The target is a Sel1 repeat family protein from an unclassified Sphingomonas, possibly a single domain of it.

Target sequence: MHSGDEGLRWLDLGIRYSSGTDDTRIDLVEAHKWFNLAAMSGLDTAQEWRSEIATDMTARQIAQAQKAARAFVAMGARVN

Starting antibody Fv, with heavy (H:) and light (L:) chains each numbered sequentially: VH: QVQLQESGPGLVKPSETLSLTCTVSGYSDTSKLSLNWIRQPFGKGLEWMGYINPDDSTKFNPSLKNRVTISRDTSKNQFSLKLSSVTAADTAVYYCARLFPLSRRNYWGQGTTVTVSS VL: DIQMTQSPSSLSASVGDRVTITCRASQDVFKVLNWYQQKPGKAPKLLIYYESYLQSGVPSRFSGSGSGTDYTFTISSLQPEDIATYFCQQSFTFPFTFGGGTKLEIK

Predicted structure:
Amino acid sequence: MHSGDEGLRWLDLGIRYSSGTDDTRIDLVEAHKWFNLAAMSGLDTAQEWRSEIATDMTARQIAQAQKAARAFVAMGARVN
Amino acid sequence: QVQLQESGPGLVKPSETLSLTCTVSGYSDTSKLSLNWIRQPFGKGLEWMGYINPDDSTKFNPSLKNRVTISRDTSKNQFSLKLSSVTAADTAVYYCARLFPLSRRNYWGQGTTVTVSS
Amino acid sequence: DIQMTQSPSSLSASVGDRVTITCRASQDVFKVLNWYQQKPGKAPKLLIYYESYLQSGVPSRFSGSGSGTDYTFTISSLQPEDIATYFCQQSFTFPFTFGGGTKLEIK
Repeated sequence: MHSGDEGLRWLDLGIRYSSGTDDTRIDLVEAHKWFNLAAMSGLDTAQEWRSEIATDMTARQIAQAQKAARAFVAMGARVN
Repeated sequence: QVQLQESGPGLVKPSETLSLTCTVSGYSDTSKLSLNWIRQPFGKGLEWMGYINPDDSTKFNPSLKNRVTISRDTSKNQFSLKLSSVTAADTAVYYCARLFPLSRRNYWGQGTTVTVSS
Repeated sequence: DIQMTQSPSSLSASVGDRVTITCRASQDVFKVLNWYQQKPGKAPKLLIYYESYLQSGVPSRFSGSGSGTDYTFTISSLQPEDIATYFCQQSFTFPFTFGGGTKLEIK
């Protein structure tokens, strides 16, 4: 799959964790992480959506999401 | 719970600047909010005009570039729209809105009608 | 800019009918597409976001589907209170753009 396809999957994950479904609980730390990754792949609206959910998050939660995003990128580089 | 309310003059003369205010209530810290302006000419579709982010960065619809300014006054919980050099084509209902797709973050004001006429 | 072409522009149907409205984007919007209902004199109300997710409090007779450039909004059994204009909107990239709307009336 192209890296652009990964960004779209990440956007979908961000939306699922920020809205919740029967299979996915709302988890803003996860949502922020996935929107951050989608934004890094060039999806401009993911940047706005990350900012929007941050209004309901504490600074600790945002820092946690940022660390998780960095860890994901580092894991992907090593295993790919 | 969060409410948005547009206000401003309903009549603006051609070539002048349209100026509207969006007042936010039911939210404790509007410095962290983004806001969109959308308009709807009578009998026509909706047009996104632009938005402002919490860091005061803006994006505008290219169709309106050079005429649109969006700003924030956090001390008054207000956002402002200015549209310069108006013509009759700018006659519309103007909305301020939060357009994020989550249910608790998609809010629209009731709209305010602005007529551009001599 | 992504142009959103919506059809039909108007539609008349009977209570209980299945109603289908379509929206075509000029390029792929990757399911980042919303549907709004607007009643006369009122602001638009979000019904469906991200192609098929129902907004909280929206009746289950409303649904959305699609992918790529082609999206569909369906009312499974039309009710009298569904008289409105319906709009699609893409949120994939700036500027956000709306379809031209479909005015729905009851016969």

Every structure and outcome here is a computed prediction, not a laboratory measurement.

The first mutant, H:S34G, removes a CDR-H1 side chain that hydrogen bonds to the target's helical Glu52. In summary, the predicted change is neutral. Glycine only grazes Glu52, and H:Arg105 settles against that glutamate while losing its hydrogen bond to target Thr55. The serine's bond appears dispensable, and the starting design stays.

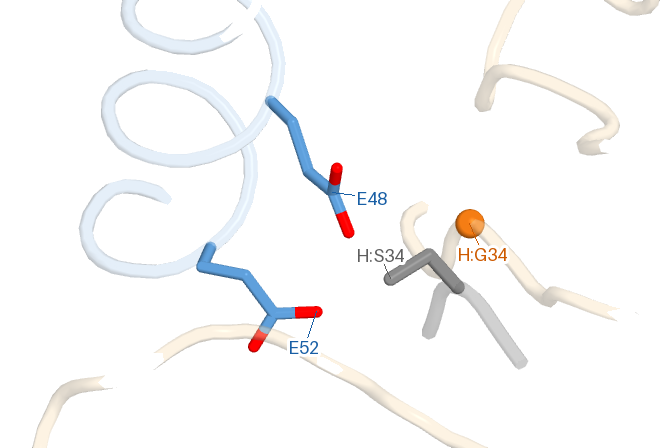
H:S34G beside target Glu48 and Glu52, with the old side chain in gray, the new residue in orange and target residues in blue. In every panel, a dashed line is a polar contact in that particular model; a bond that most other predictions lack is treated as absent in the text.

H:R105I replaces a CDR-H3 arginine that forms a salt bridge with target Asp56 and hydrogen bonds to Thr55 and the Glu52 backbone. Frankly, this mutant looks like a large step backward in predicted binding. It cannot be placed reliably on the target, probably because isoleucine offers neither charge nor side-chain hydrogen bonds to this acidic helix.

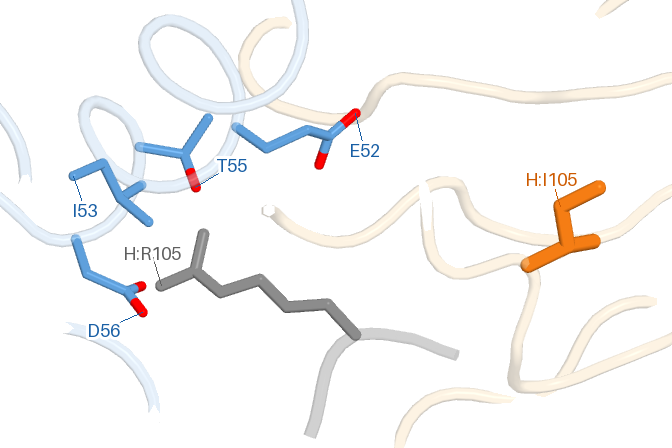
H:R105I laid onto the earlier design's pose, near target Glu52, Ile53, Thr55 and Asp56.

H:N36G+H:R104E changes a CDR-H1 asparagine that brushes target Glu48 and a CDR-H3 arginine with no lasting target contact. Predicted engagement is reduced relative to the best design so far, and the binding mode becomes uncertain. Glycine might loosen the fold, or the charge reversal might repel an acidic surface, but the effects cannot be separated.

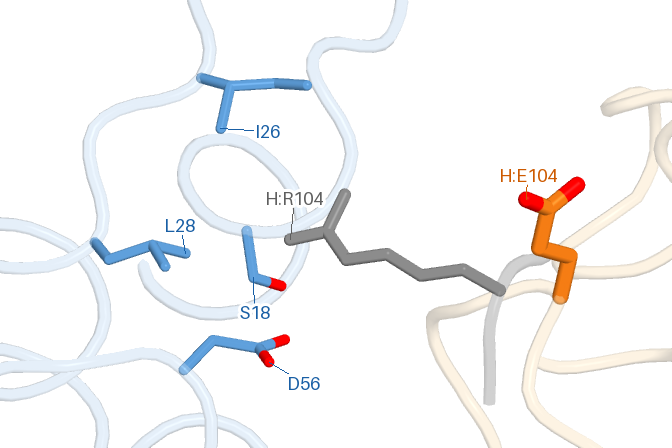
H:R104E with target Ser18, Ile26, Leu28 and Asp56.

H:R105L puts leucine in place of the arginine that engages target Glu52, Thr55 and Asp56. Predicted affinity is sharply down. Again no dependable pose emerges. Since differently shaped hydrophobic residues fare alike, the loss of arginine's charge and polar reach is the likely cause.

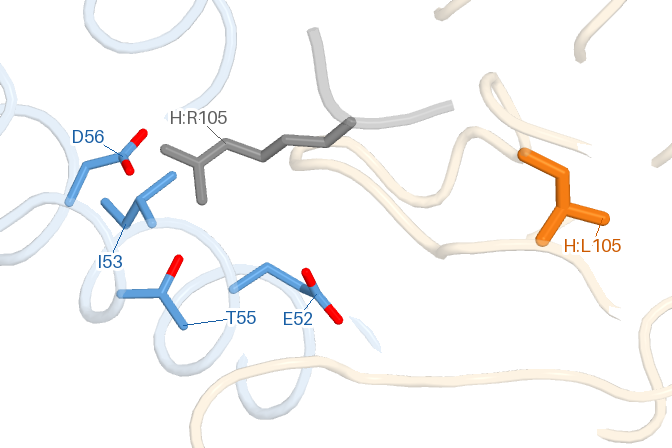
H:R105L laid onto the earlier design's pose, near target Glu52, Ile53, Thr55 and Asp56.

H:L102V shortens a CDR-H3 leucine resting against Ser18 and Ser19 on another target helix. Under this replacement, the modelled interface is neither stronger nor weaker. Valine keeps only the Ser19 contact, while H:Arg105 gains packing against Glu52. Leucine's extra reach seems to add little, though it stays.

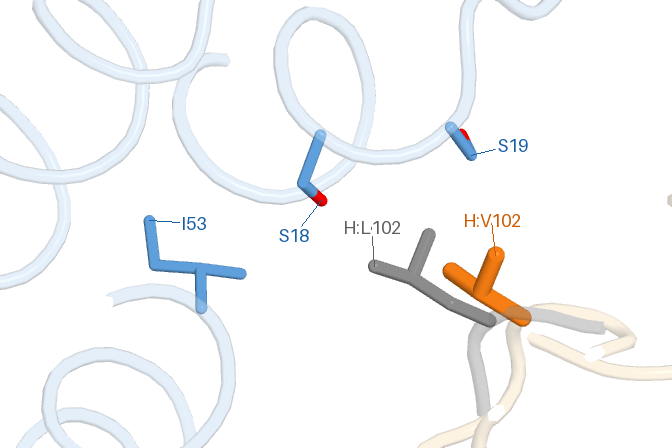
H:L102V beside target Ser18, Ser19 and Ile53.

H:L102P+L:T93S alters the same leucine over target Ser18 and Ser19, along with a CDR-L3 threonine that skims Thr45. With both introduced, the predicted verdict is no real change. Proline and serine make only glancing contact with those same residues, and H:Arg105 loses its Thr55 bond. Both positions appear tolerant, and neither replacement is kept.

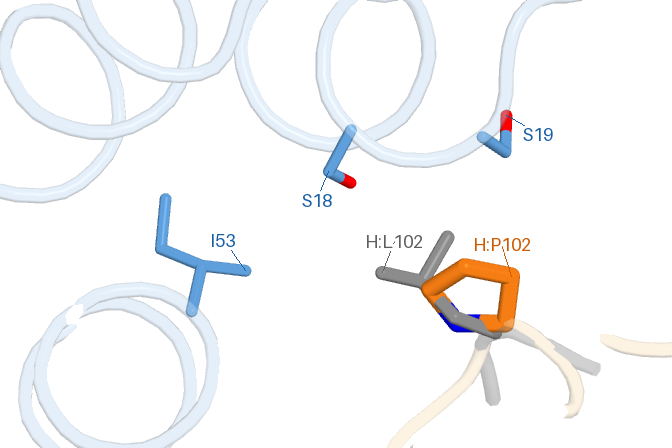
H:L102P beside target Ser18, Ser19 and Ile53.

L:T93S alone removes a methyl group from the threonine at the edge of target Thr45. The computed result is neutral. Serine has no persistent target contact, and H:Arg105 gains packing against Glu52. The methyl probably contributes little, and the starting design remains the best so far.

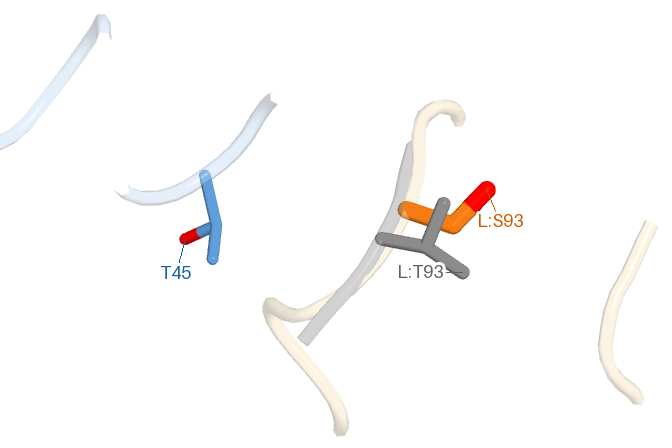
L:T93S near target Thr45.

L:Y50W enlarges a CDR-L2 tyrosine that hydrogen bonds to target Asp12 and lies against Asp12 and Ile15. This mutant looks like a wash in the predictions and is not kept. Tryptophan gives up Asp12 but spans Ile15 and Trp49. Elsewhere, H:Lys59 gains a salt bridge to Asp44 and H:Arg98 takes over the Thr55 bond from H:Arg105, while H:Pro101 leaves Trp49. The gains and losses plausibly cancel.

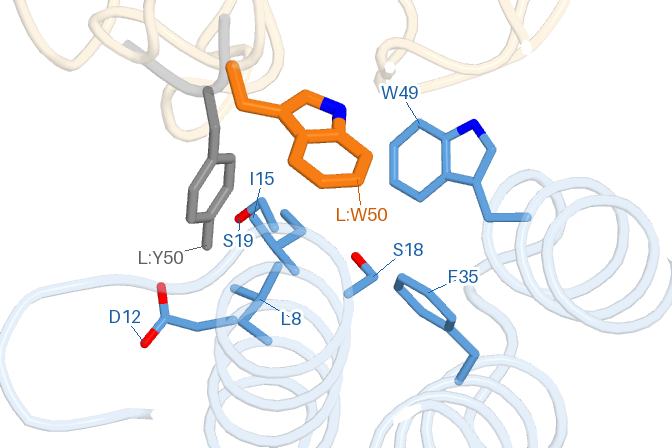
L:Y50W among target residues including Asp12, Ile15 and Trp49.

H:S34T adds a methyl group to the serine that hydrogen bonds to target Glu52. Predicted engagement improves, and this becomes the best design so far. Threonine only lightly touches Glu48 and Glu52, but H:Arg105 gains a salt bridge to Glu52, while H:Tyr51 loses its packing against Glu48. Since glycine also drops the serine's bond without benefit, the gain may come from the branched side chain positioning its neighbors.

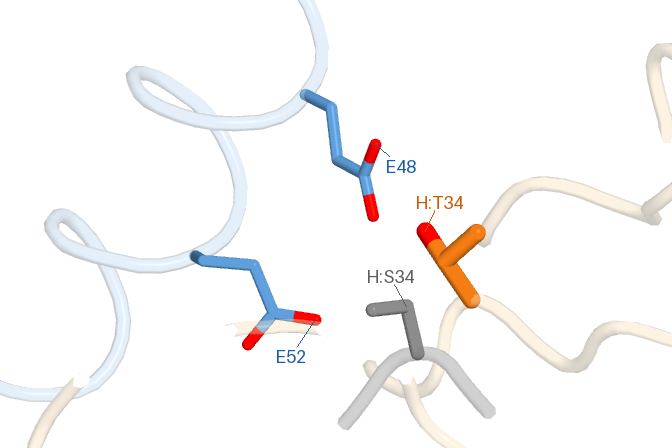
H:S34T beside target Glu48 and Glu52.

Built on H:S34T, H:F100W+L:F92S changes the CDR-H3 phenylalanine seated against target Trp49, Glu52 and Ile53, and the CDR-L3 phenylalanine covering Leu8 and Leu43. Expected affinity falls steeply. No trustworthy pose is found. Tryptophan may crowd its site and serine may leave the leucines uncovered, but neither can be blamed individually.

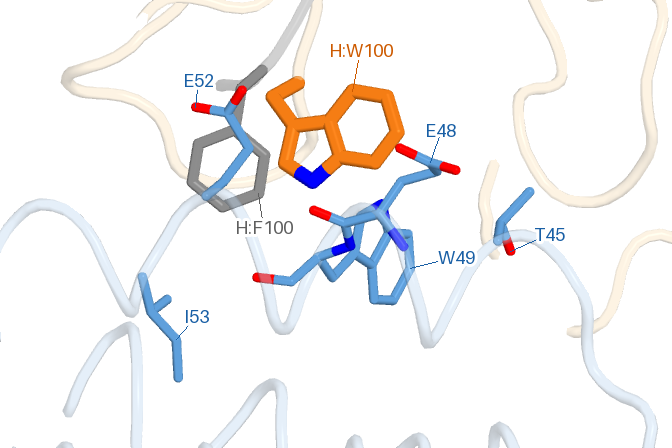
H:F100W with target Thr45, Glu48, Trp49, Glu52 and Ile53.

L:Y50F removes the hydroxyl from the tyrosine that bonds to target Asp12 and contacts Ile15. The modelled interface becomes weaker. Phenylalanine lies against Leu11, Asp12 and Ile15 but cannot hydrogen bond, and H:Arg105 loses its Glu52 salt bridge. The hydroxyl probably matters for a ring of this size, whereas the larger tryptophan may compensate by reaching Trp49.

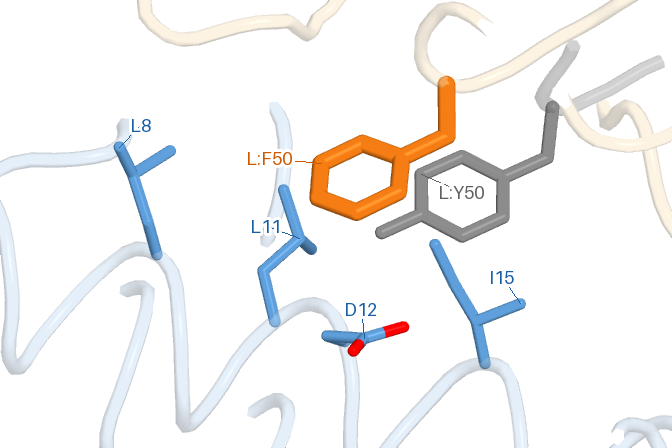
L:Y50F beside target Leu8, Leu11, Asp12 and Ile15.

L:F30Y+L:S52R changes a CDR-L1 phenylalanine resting on target Leu8 and a CDR-L2 serine with no regular target contact. The predicted verdict is impaired binding. Tyrosine still covers Leu8, arginine only grazes Asp22 in a target loop, and L:Tyr53 gains contact with Ile15. These contacts do not explain the decline.

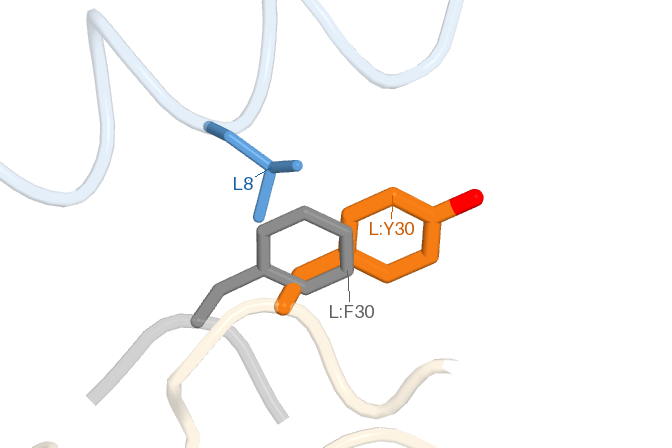
L:F30Y beside target Leu8.

H:T34I+L:V32N replaces the threonine skimming target Glu48 and Glu52 and a CDR-L1 valine skimming Leu11 and Thr45. Overall, the prediction is an improvement, and both replacements are carried forward. Isoleucine presses against Ser51 and Glu52, while asparagine lightly touches Leu11, Ile15 and Thr45. A larger branched residue may fill the space along the helix better, although the credit belongs to the pair.

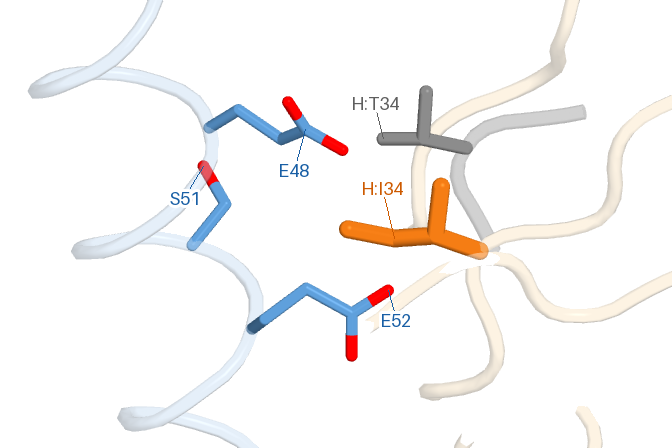
H:T34I beside target Glu48, Ser51 and Glu52.

H:Y51L replaces a CDR-H2 tyrosine that by now has no stable target contact. This mutant looks like a step forward in predicted binding and becomes the best design so far. Leucine itself just brushes target Glu48, but H:Ile34 now leans on that glutamate, H:Asn53 hydrogen bonds to it, and H:Lys59 bonds to the Asp44 backbone. Removing the ring may let these neighbors close in. That apparently outweighs losing the H:Leu102 contact with Ser19 and the backbone bonds linking H:Arg105 to Glu52 and L:Ser91 to Thr45.

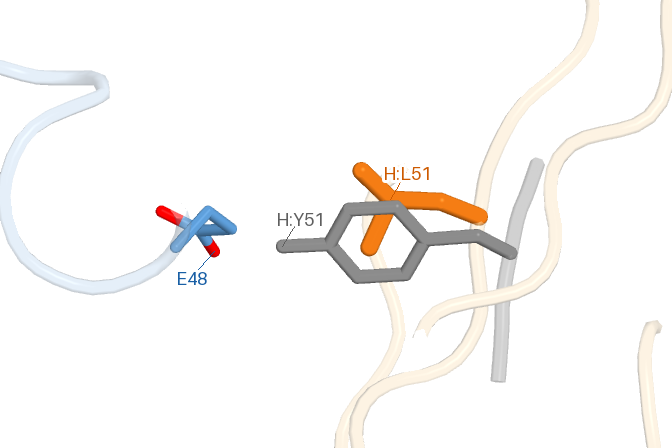
H:Y51L beside target Glu48.

H:F100K+H:S103R changes the phenylalanine against target Trp49, Glu52 and Ile53, plus a CDR-H3 serine with no settled contact. Predicted engagement is lower than for the best design so far. The pose shifts, with lysine forming a salt bridge to Glu48 and arginine another to Asp56. Lysine still contacts Trp49 and Glu52 but not Ile53, and H:Asn53 and H:Lys59 lose their bonds to Glu48. The new charge pairs seem to displace useful ones.

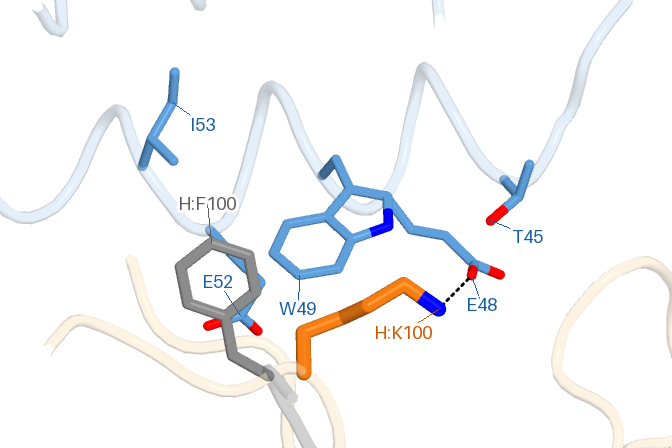
H:F100K from the paired mutant, with target Thr45, Glu48, Trp49, Glu52 and Ile53.

H:F100K alone replaces the same ring against target Trp49, Glu52 and Ile53. Computed affinity is far lower. Lysine lies along Glu48, Trp49 and Glu52 without a salt bridge and misses Ile53. H:Lys59 loses its links to Asp44 and Glu48, and L:Thr93 its bond to Asp44. A flexible, charged chain seems a poor substitute for the ring, and the milder decline of the paired mutant suggests that H:S103R offsets some of the damage.

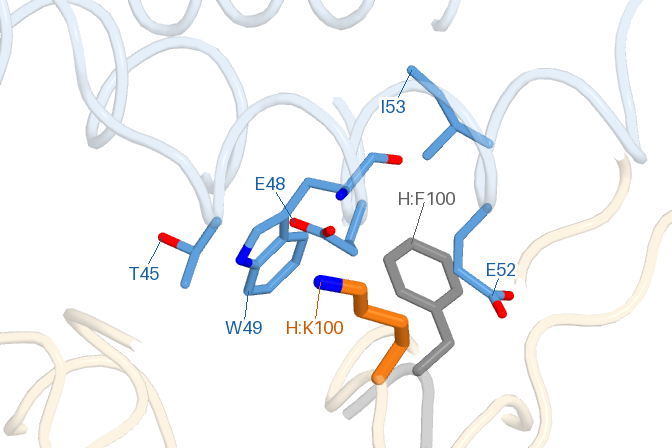
H:F100K alone, with target Thr45, Glu48, Trp49, Glu52 and Ile53.

H:R98N+H:P101Q changes a CDR-H3 arginine that salt bridges to target Glu52 and hydrogen bonds to Thr55, and a proline lying against Trp49. The interface is predicted to weaken. Asparagine manages only a hydrogen bond to Glu52, and glutamine hardly meets Trp49. Lost charge pairing, lost packing or a looser loop could each contribute, and a new bond from L:Tyr49 to Ser19 does not appear to compensate.

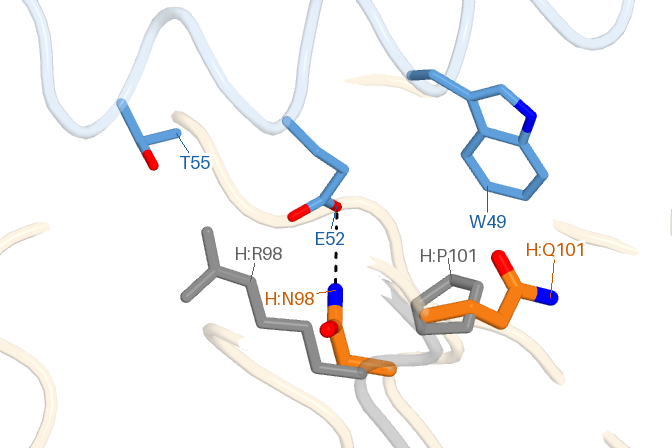
H:R98N+H:P101Q beside target Trp49, Glu52 and Thr55.

The best design overall carries H:S34I+H:Y51L+L:V32N, has a confidently modelled interface and is predicted to bind far better than the start.

Final sequences: VH: QVQLQESGPGLVKPSETLSLTCTVSGYSDTSKLILNWIRQPFGKGLEWMGLINPDDSTKFNPSLKNRVTISRDTSKNQFSLKLSSVTAADTAVYYCARLFPLSRRNYWGQGTTVTVSS VL: DIQMTQSPSSLSASVGDRVTITCRASQDVFKNLNWYQQKPGKAPKLLIYYESYLQSGVPSRFSGSGSGTDYTFTISSLQPEDIATYFCQQSFTFPFTFGGGTKLEIK

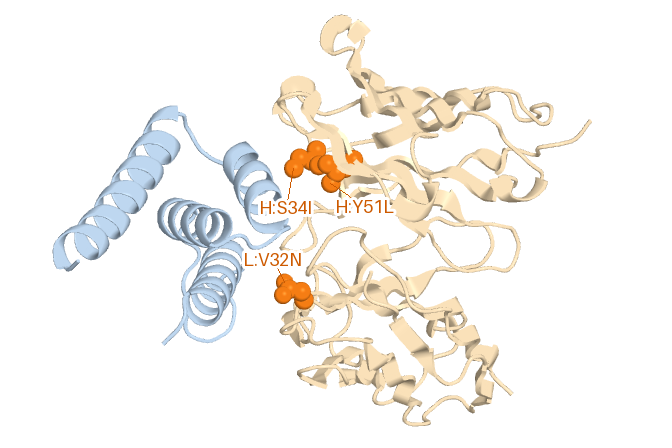
The final complex, with the target in pale blue, the binder in pale orange and side chains that differ from the start as orange spheres.

The predictions favor a binder that meets the acidic face of the target's Thr45 to Asp56 helix with long, positive side chains. H:Arg105 pairs with Asp56, H:Arg98 with Glu52 and Thr55, and H:Lys59 with Glu48, supported by H:Asn53. Beside these, they favor a branched residue at H:34 and leucine over tyrosine at H:51.

The target's nonpolar patches call for rings: H:Phe100 and H:Pro101 around Trp49 and Ile53, L:Phe30 and L:Phe92 over Leu8 and Leu43, and L:Phe94 and L:Phe96 around Thr45. At L:50, tyrosine both covers Ile15 and bonds to Asp12, with tryptophan a comparable alternative. H:102 and L:93 appear forgiving on the starting design.

The changes to avoid, on these predictions, are aliphatic residues at H:105, lysine at H:100 and phenylalanine at L:50. Even on this acidic target, added positive charge is disfavored when it costs the aromatic packing against Trp49 and Ile53.